The target was a DUF4156 domain-containing protein from Alphaproteobacteria. Its binding site was largely helical, with tyrosines and aliphatic side chains lying among charged residues and short loops.

Target sequence: MSKPPMRPLRSLARAALVVLALSLGGCSRDYFFEGNEYSNPMTVNRIKDLYRARDTCLAKNAVASDTSNSDVASIARAVALSCGAETDRLITATNVDRDPKVTLAIRNDTDQRATLYVMRAQR

The starting design was a helical minibinder of 77 residues: NSMKLISELLKMAKNQAQNSPNLDNAEEFIEFVMEVVEERIEEVEDDEEELEFLEISYPILLALRDIVREKKARAAQ

Predicted starting complex, target first:
């Protein structure tokens, strides 16, 4: 029975998780995935381009934002809403299974990145 | 936090490594996801759960990229 003496125990757990995720996730996904759009090179290129387009829109609108409201959260929400079309396209392309958790995650990510870009623009 | 979106990008990267007919494209997409994760690691503040997730995700992406590179090397024979 071996007892590793240092923080490698957390590293070993992470290594085990990586091996397990690679082994189990791929098999389960491929077996039950009805639409295999994620294997299509054009689909993932489109997702990459849409992700970048959304972020570019957020950064541009954050720089151009009206400072009449000094609350960063309010400005960031307005910036995120200004890029709603880009965000919606990203959601549609990414969320092939129409999982509402994925839609919410992308909207939350958009809000968080809008806040980041607003804070950067105001420094 | 970004964990659910990054999780979806990881699923796409894994599928690309396993099933993509275009290996150059697959490697490019995996590298795109690696860039997103690298950027987010630098941006995360005071969220240990998200940072741990990102730190686990990066080795997965490295492994996926190695798989694609090996396939490309074999295809070049």
């Amino acid at each position: 029975m071996s007892k590793p003496p240092m923080r490698p125990l957390r590293s070993l757990a992470r290594a085990a998780l990586v091996v397990l995720a690679l082994s189990l996730g791929g098999c389960s996904r491929d077996y039950f995935f009805e639409g295999n759009e994620y294997s299509n090179p054009m689909t993932v290129n489109r997702i990459k381009d849409l992700y970048r387009a959304r972020d570019t829109c957020l950064a541009k609108n954050a720089v151009a934002s009206d400072t009449s409201n000094s609350d960063v959260a309010s400005i960031a929400r307005a910036v995120a809403l200004s890029c709603g079309a880009e965000t919606d396209r990203l959601i549609t392309a990414t969320n092939v299974d129409r999982d509402p958790k994925v839609t919410l995650a992308i909207r939350n990510d958009t809000d968080q990145r809008a806040t980041l870009y607003v804070m950067r623009a105001q420094r | 936090n970004s964990m659910k979106l990054i999780s979806e990008l990881l699923k796409m990267a894994k599928n690309q490594a396993q099933n993509s007919p275009n290996l150059d494209n697959a490697e490019e997409f995996i590298e795109f996801v690696m860039e997103v994760v690298e950027e987010r690691i630098e941006e995360v503040e005071d969220d240990e759960e998200e940072l741990e997730f990102l730190e686990i995700s990066y080795p997965i992406l490295l492994a996926l990229r190695d798989i694609v590179r090996e396939k490309k090397a074999r295809a070049a024979q």

All structures and binding effects described here were computed, and none was measured. Each mutant was made from the working design, the best so far, and compared with it.

## Mutant 1: Ala63 to Phe

With Ala63 to Phe, in the binder's third helix, interaction with the target was predicted to be favoured. Neither side chain made a steady target contact, so the contacts did not explain the gain. The replacement was kept.

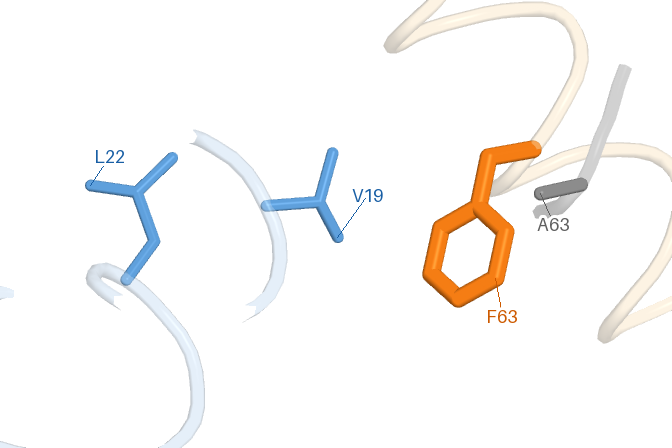
Ala63 to Phe, with the old side chain in gray, the new in orange, and target Val19 and Leu22 in blue. Only one of the repeated predictions is pictured each time, with dashes for its possible hydrogen bonds; only those that persist from model to model count as bonds in the text.

## Mutant 2: Asn1 to Gln

Asn1 to Gln left predicted binding essentially untouched. At the binder's tip, asparagine only grazed target Gln112, and the longer glutamine merely brushed target Ala105, Asn108 and Gln112. Asn1 stayed.

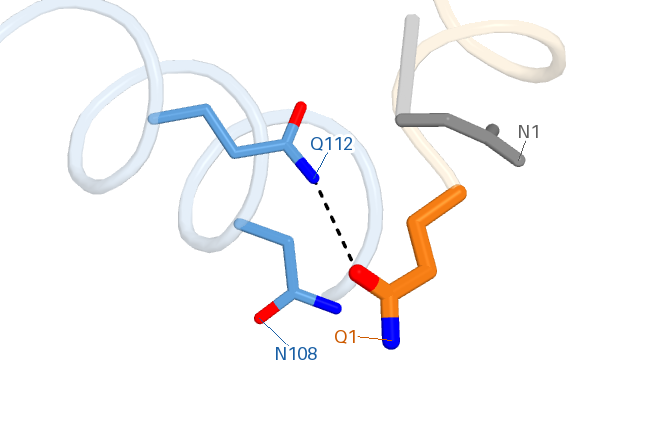
Asn1 to Gln near target Asn108 and Gln112, with the old binder laid onto the new pose.

## Mutant 3: Leu5 to Pro, Glu35 to Arg

The binder with Leu5 to Pro and Glu35 to Arg was expected to bind far less avidly, and was dropped. Leu5 had rested against target Asp109, and Glu35 had formed a salt bridge with target Arg52; the mutant could not be placed reliably. Proline may have disrupted the first helix, or arginine repelled that Arg52, but neither effect was isolated.

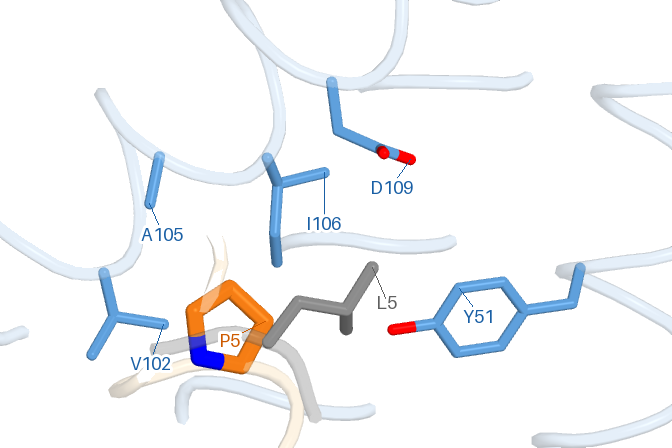
Leu5 to Pro near target Ala105, Ile106 and Asp109.

## Mutant 4: Lys4 to His

Lys4 to His showed poorer predicted binding. From the first helix, lysine had paired with target Asp99 and lain along target Lys101, Val102 and Ala105. Histidine, shorter and mostly uncharged, retained only the alanine contact, which probably explained the loss. Lys4 stayed.

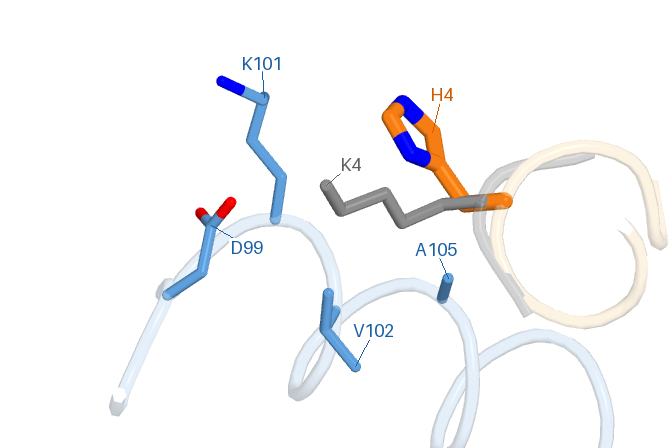
Lys4 to His with target Asp99, Lys101, Val102 and Ala105.

## Mutant 5: Asn15 to Phe

Against the working design, Asn15 to Phe was modelled as a far weaker binder, and was rejected. Both side chains met target Tyr38 and Ser39 from the first helix, but only asparagine hydrogen-bonded to the serine's backbone. A bulky nonpolar ring apparently could not stand in for that amide.

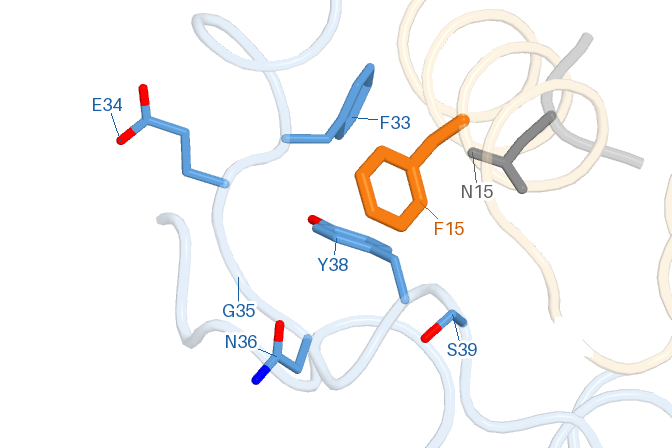
Asn15 to Phe beside target Asn36, Tyr38 and Ser39.

## Mutant 6: Asn19 to Ser

Under Asn19 to Ser, the computed interaction was essentially unaffected. Either residue at this first-helix position only skimmed target Ser39, so little seemed at stake. Asn19 stayed.

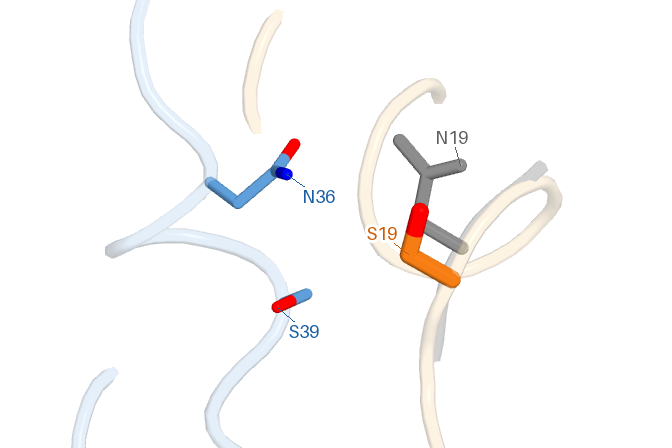
Asn19 to Ser near target Asn36 and Ser39.

## Mutant 7: Phe32 to Leu

Phe32 to Leu was predicted to compromise binding severely. From the second helix, the ring had packed against target Lys48, Tyr51 and Arg52, whereas leucine yielded no dependable complex. Hydrophobicity alone seemed insufficient, perhaps because a broad ring better covered the tyrosine and the long stems of the basic residues. Leucine was rejected.

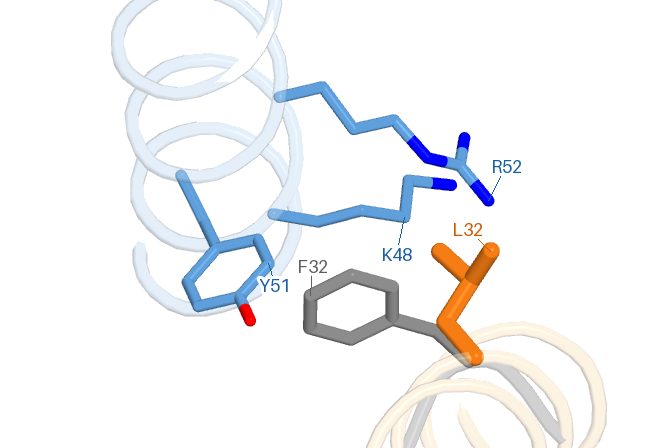
Phe32 to Leu with target Lys48, Tyr51 and Arg52, the mutant laid onto the earlier pose.

## Mutant 8: Met12 to Leu

The binder with Met12 to Leu was expected to bind about as avidly as the working design. In the first helix, leucine preserved methionine's contacts with target Tyr38 and Ile47 but lost target Thr94, while binder Leu5 gained target Tyr51. These changes may have balanced out, and Met12 stayed.

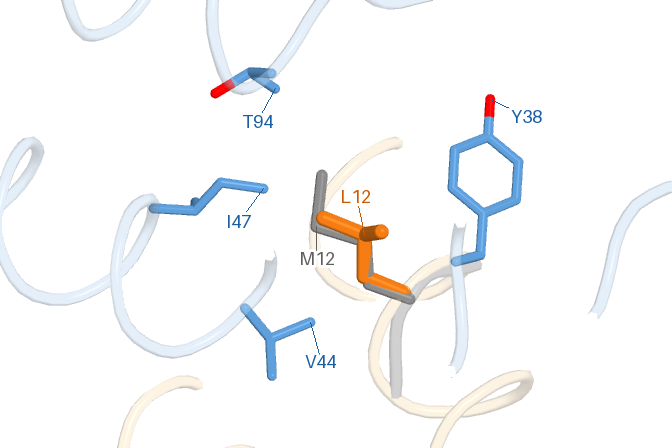
Met12 to Leu among target Tyr38, Val44, Ile47 and Thr94.

## Mutant 9: Asn25 to Tyr

Asn25 to Tyr showed much the same predicted binding. This second-helix position still leaned on target Pro41, but lost hydrogen bonds to that proline's backbone and to target Asn45. Packing by the ring may have compensated. Asn25 stayed.

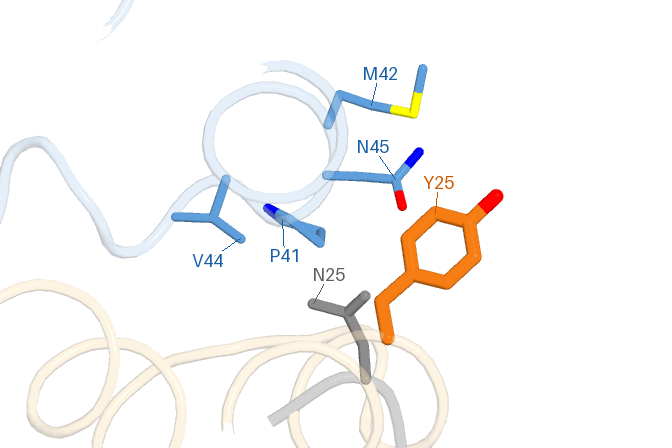
Asn25 to Tyr near target Pro41, Val44 and Asn45.

## Mutant 10: Gln18 to Ile, Phe32 to Trp

Gln18 to Ile with Phe32 to Trp gave a binder predicted to be stronger than the working design. Position 18 had no lasting target contact before or after. Trp32 lay against target Lys48 and Tyr51 but gave up Arg52. Binder Glu35 lost its salt bridge to that arginine, binder Asn25 lost its bond to target Pro41, and binder Glu39 no longer sat near the like-charged target Asp55.

The larger ring or the reduced repulsion may have helped, but neither replacement was tested alone. Both were carried forward.

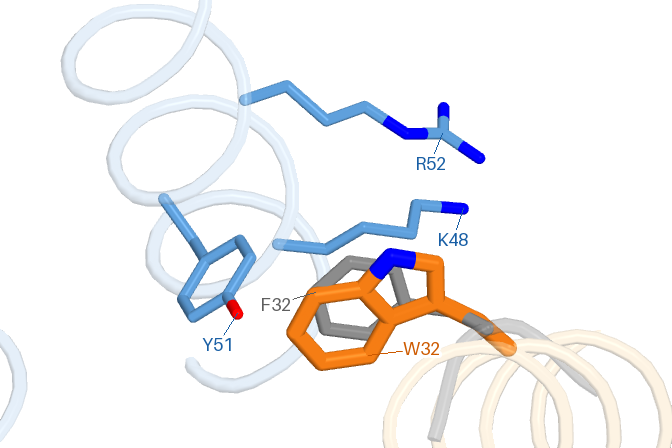
Phe32 to Trp with target Lys48, Tyr51 and Arg52.

## Mutant 11: Phe29 to Tyr

With Phe29 to Tyr, modelled binding was largely unaffected. Both rings reached target Val44 from the second helix. Elsewhere contacts were traded: for example, binder Lys11 gained bonds to target Tyr38 and Asp97, while binder Glu8 lost its hydrogen bond to that tyrosine. Phe29 stayed.

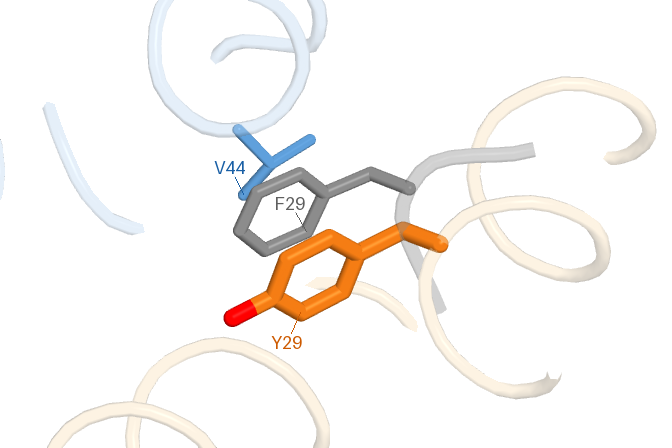
Phe29 to Tyr beside target Val44.

## Mutant 12: Trp32 to Asp

Trp32 to Asp was predicted to impair binding greatly. Tryptophan had covered target Lys48 and Tyr51, but aspartate left the binder without a credible placement, despite the basic residues nearby. As with leucine, the missing aromatic surface was the likely cause. Trp32 stayed.

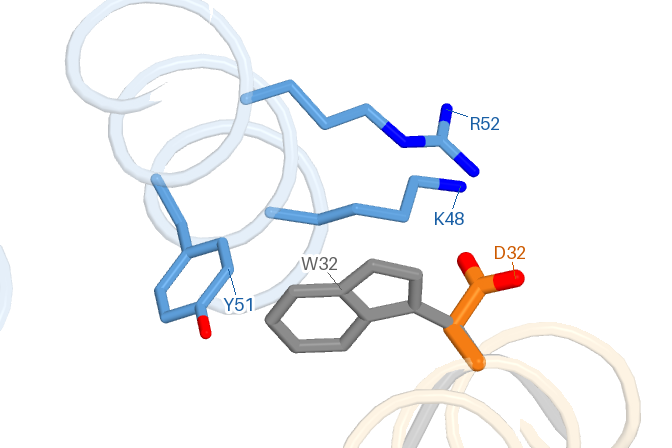
Trp32 to Asp with target Lys48, Tyr51 and Arg52, the mutant laid onto the earlier pose.

## Mutant 13: Gln16 to Trp

The binder with Gln16 to Trp was expected to bind more avidly, and became the working design. Glutamine, in the first helix, had hydrogen-bonded to the backbone of target Tyr38 and Ser39; tryptophan instead packed against target Tyr38, Thr43 and Val44.

The pose shifted, and binder Met12 left target Tyr38 and Ile47. Binder Glu8 exchanged its bond to target Tyr38 for contact with target Lys101 and Ala105, nearing the like-charged Asp99. The broad indole surface presumably outweighed the losses.

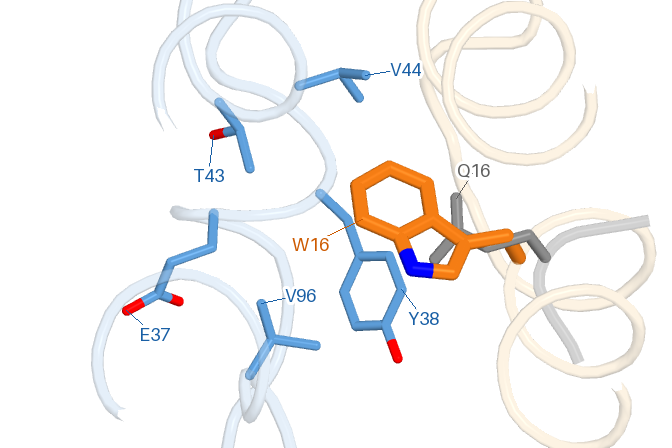
Gln16 to Trp with target Tyr38, Thr43 and Val44, the old binder laid onto the new pose.

## Mutant 14: Asn19 to Glu, Asn25 to His

Asn19 to Glu with Asn25 to His showed poorer computed binding, and neither was kept. Position 19 went from no steady contact to grazing target Asp30. Asn25 had by now bonded to the backbone of target Tyr38 and Asn40; histidine bonded to that of Ser39 and lay along target Ser39 to Pro41. Binder Trp16 lost target Thr43. Either replacement could have been responsible.

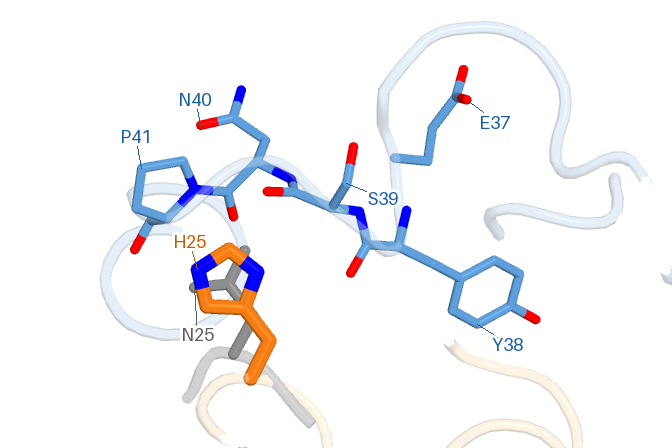
Asn25 to His beside target Tyr38, Ser39, Asn40 and Pro41.

## Mutant 15: Leu5 to Asn, Glu35 to Leu

Against the working design, Leu5 to Asn with Glu35 to Leu was modelled as a far weaker binder, and was discarded. No trustworthy pose emerged. Leu5 had packed against target Asp109, whereas Glu35 had only brushed target Lys48 and Arg52. That cast suspicion on position 5, without isolating it.

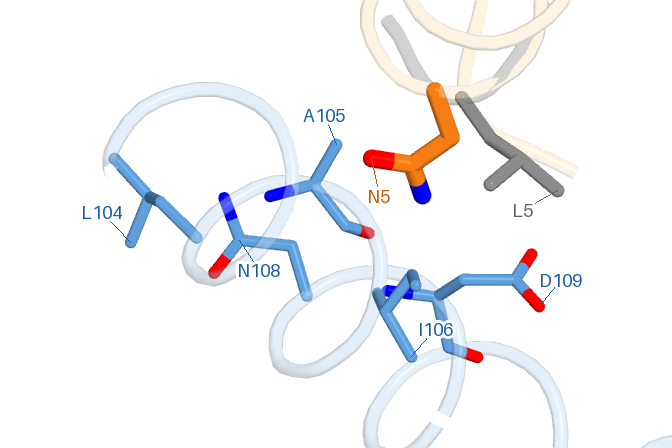
Leu5 to Asn near target Ala105, Ile106 and Asp109, the mutant laid onto the earlier pose.

## Mutant 16: Asn25 to Asp

Under Asn25 to Asp, the interaction was predicted to be strongly disfavoured. Hydrogen bonds to the backbone of target Tyr38 and Asn40 gave way to a glancing contact with target Val44, the pose shifted, and binder Trp16 lost target Thr43. Aspartate added charge and lacked the amide's hydrogen-bond donor, a plausible cause; the tyrosine tolerated earlier had been neutral and tested in another pose. Asn25 stayed.

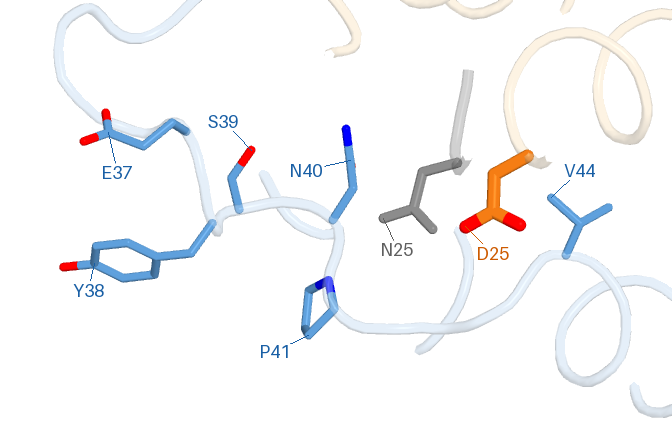
Asn25 to Asp near target Tyr38, Asn40 and Val44.

## Mutant 17: Glu8 to Pro

Glu8 to Pro was predicted to weaken binding drastically. Glutamate had lain against target Lys101, Val102 and Ala105; proline met target Thr94 in a different pose. Distortion of the first helix probably outweighed any relief of repulsion from target Asp99. Glu8 stayed.

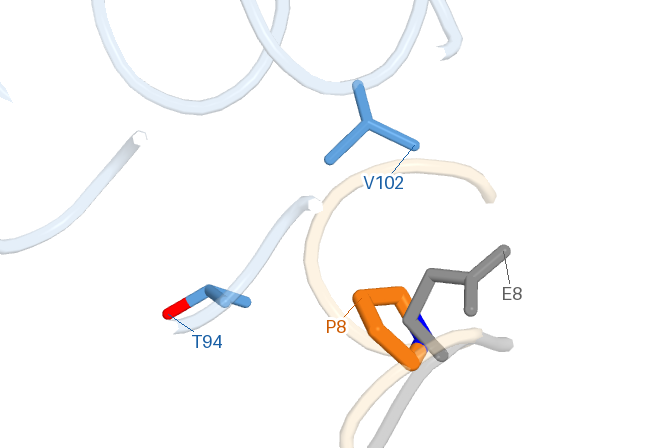
Glu8 to Pro with target Thr94 and Val102, the old binder laid onto the new pose.

## Mutant 18: Leu5 to Met

The binder with Leu5 to Met was expected to bind about as avidly as the working design. Methionine retained target Asp109 and added target Ile106, while binder Glu8 lost target Val102 and binder Pro21 replaced Ser20 against target Tyr38. Another nonpolar, helix-friendly residue thus seemed acceptable, but Leu5 stayed.

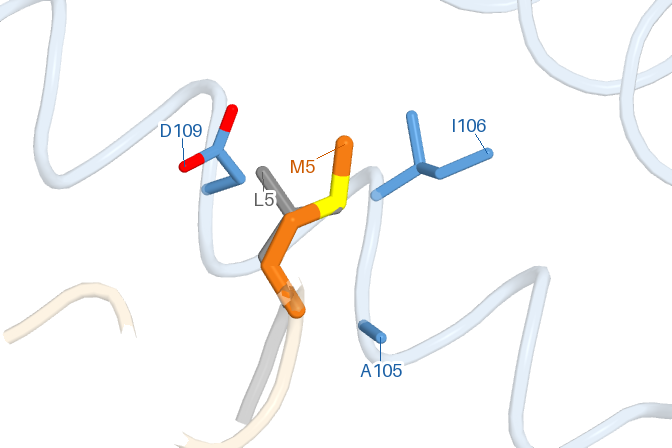
Leu5 to Met with target Ala105, Ile106 and Asp109.

## What the predictions favoured

The best design was mutant 13, which carried Gln16 to Trp, Gln18 to Ile, Phe32 to Trp and Ala63 to Phe. It was predicted to bind far better than the start, through a confidently modelled interface.

Final sequence: NSMKLISELLKMAKNWAINSPNLDNAEEFIEWVMEVVEERIEEVEDDEEELEFLEISYPILLFLRDIVREKKARAAQ

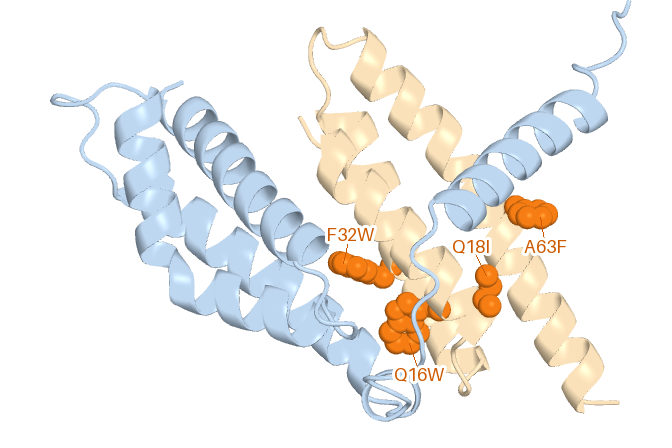
The final complex, with the target pale blue, the binder pale orange and the changed side chains as orange spheres.

The predictions favoured large aromatic residues at binder position 16, against target Tyr38, Thr43 and Val44, and at position 32, against target Ile47, Lys48 and Tyr51. They also favoured binder Phe63, which in the final model rested on target Val19. Leucine or methionine suited binder positions 5 and 12, and asparagine suited 15 and 25, where it could bond to the target backbone. Lysine was preferred to histidine at 4, although positions 4, 12 and 15 were tested only before the pose shifted. Binder Arg40 and Glu43, never varied, formed salt bridges with target Asp109 and Arg113, respectively.

In the binder, the predictions argued against proline in the first helix, phenylalanine at 15, aspartate at 25, giving up Leu5 and Glu35 together, and removing the aromatic ring at 32.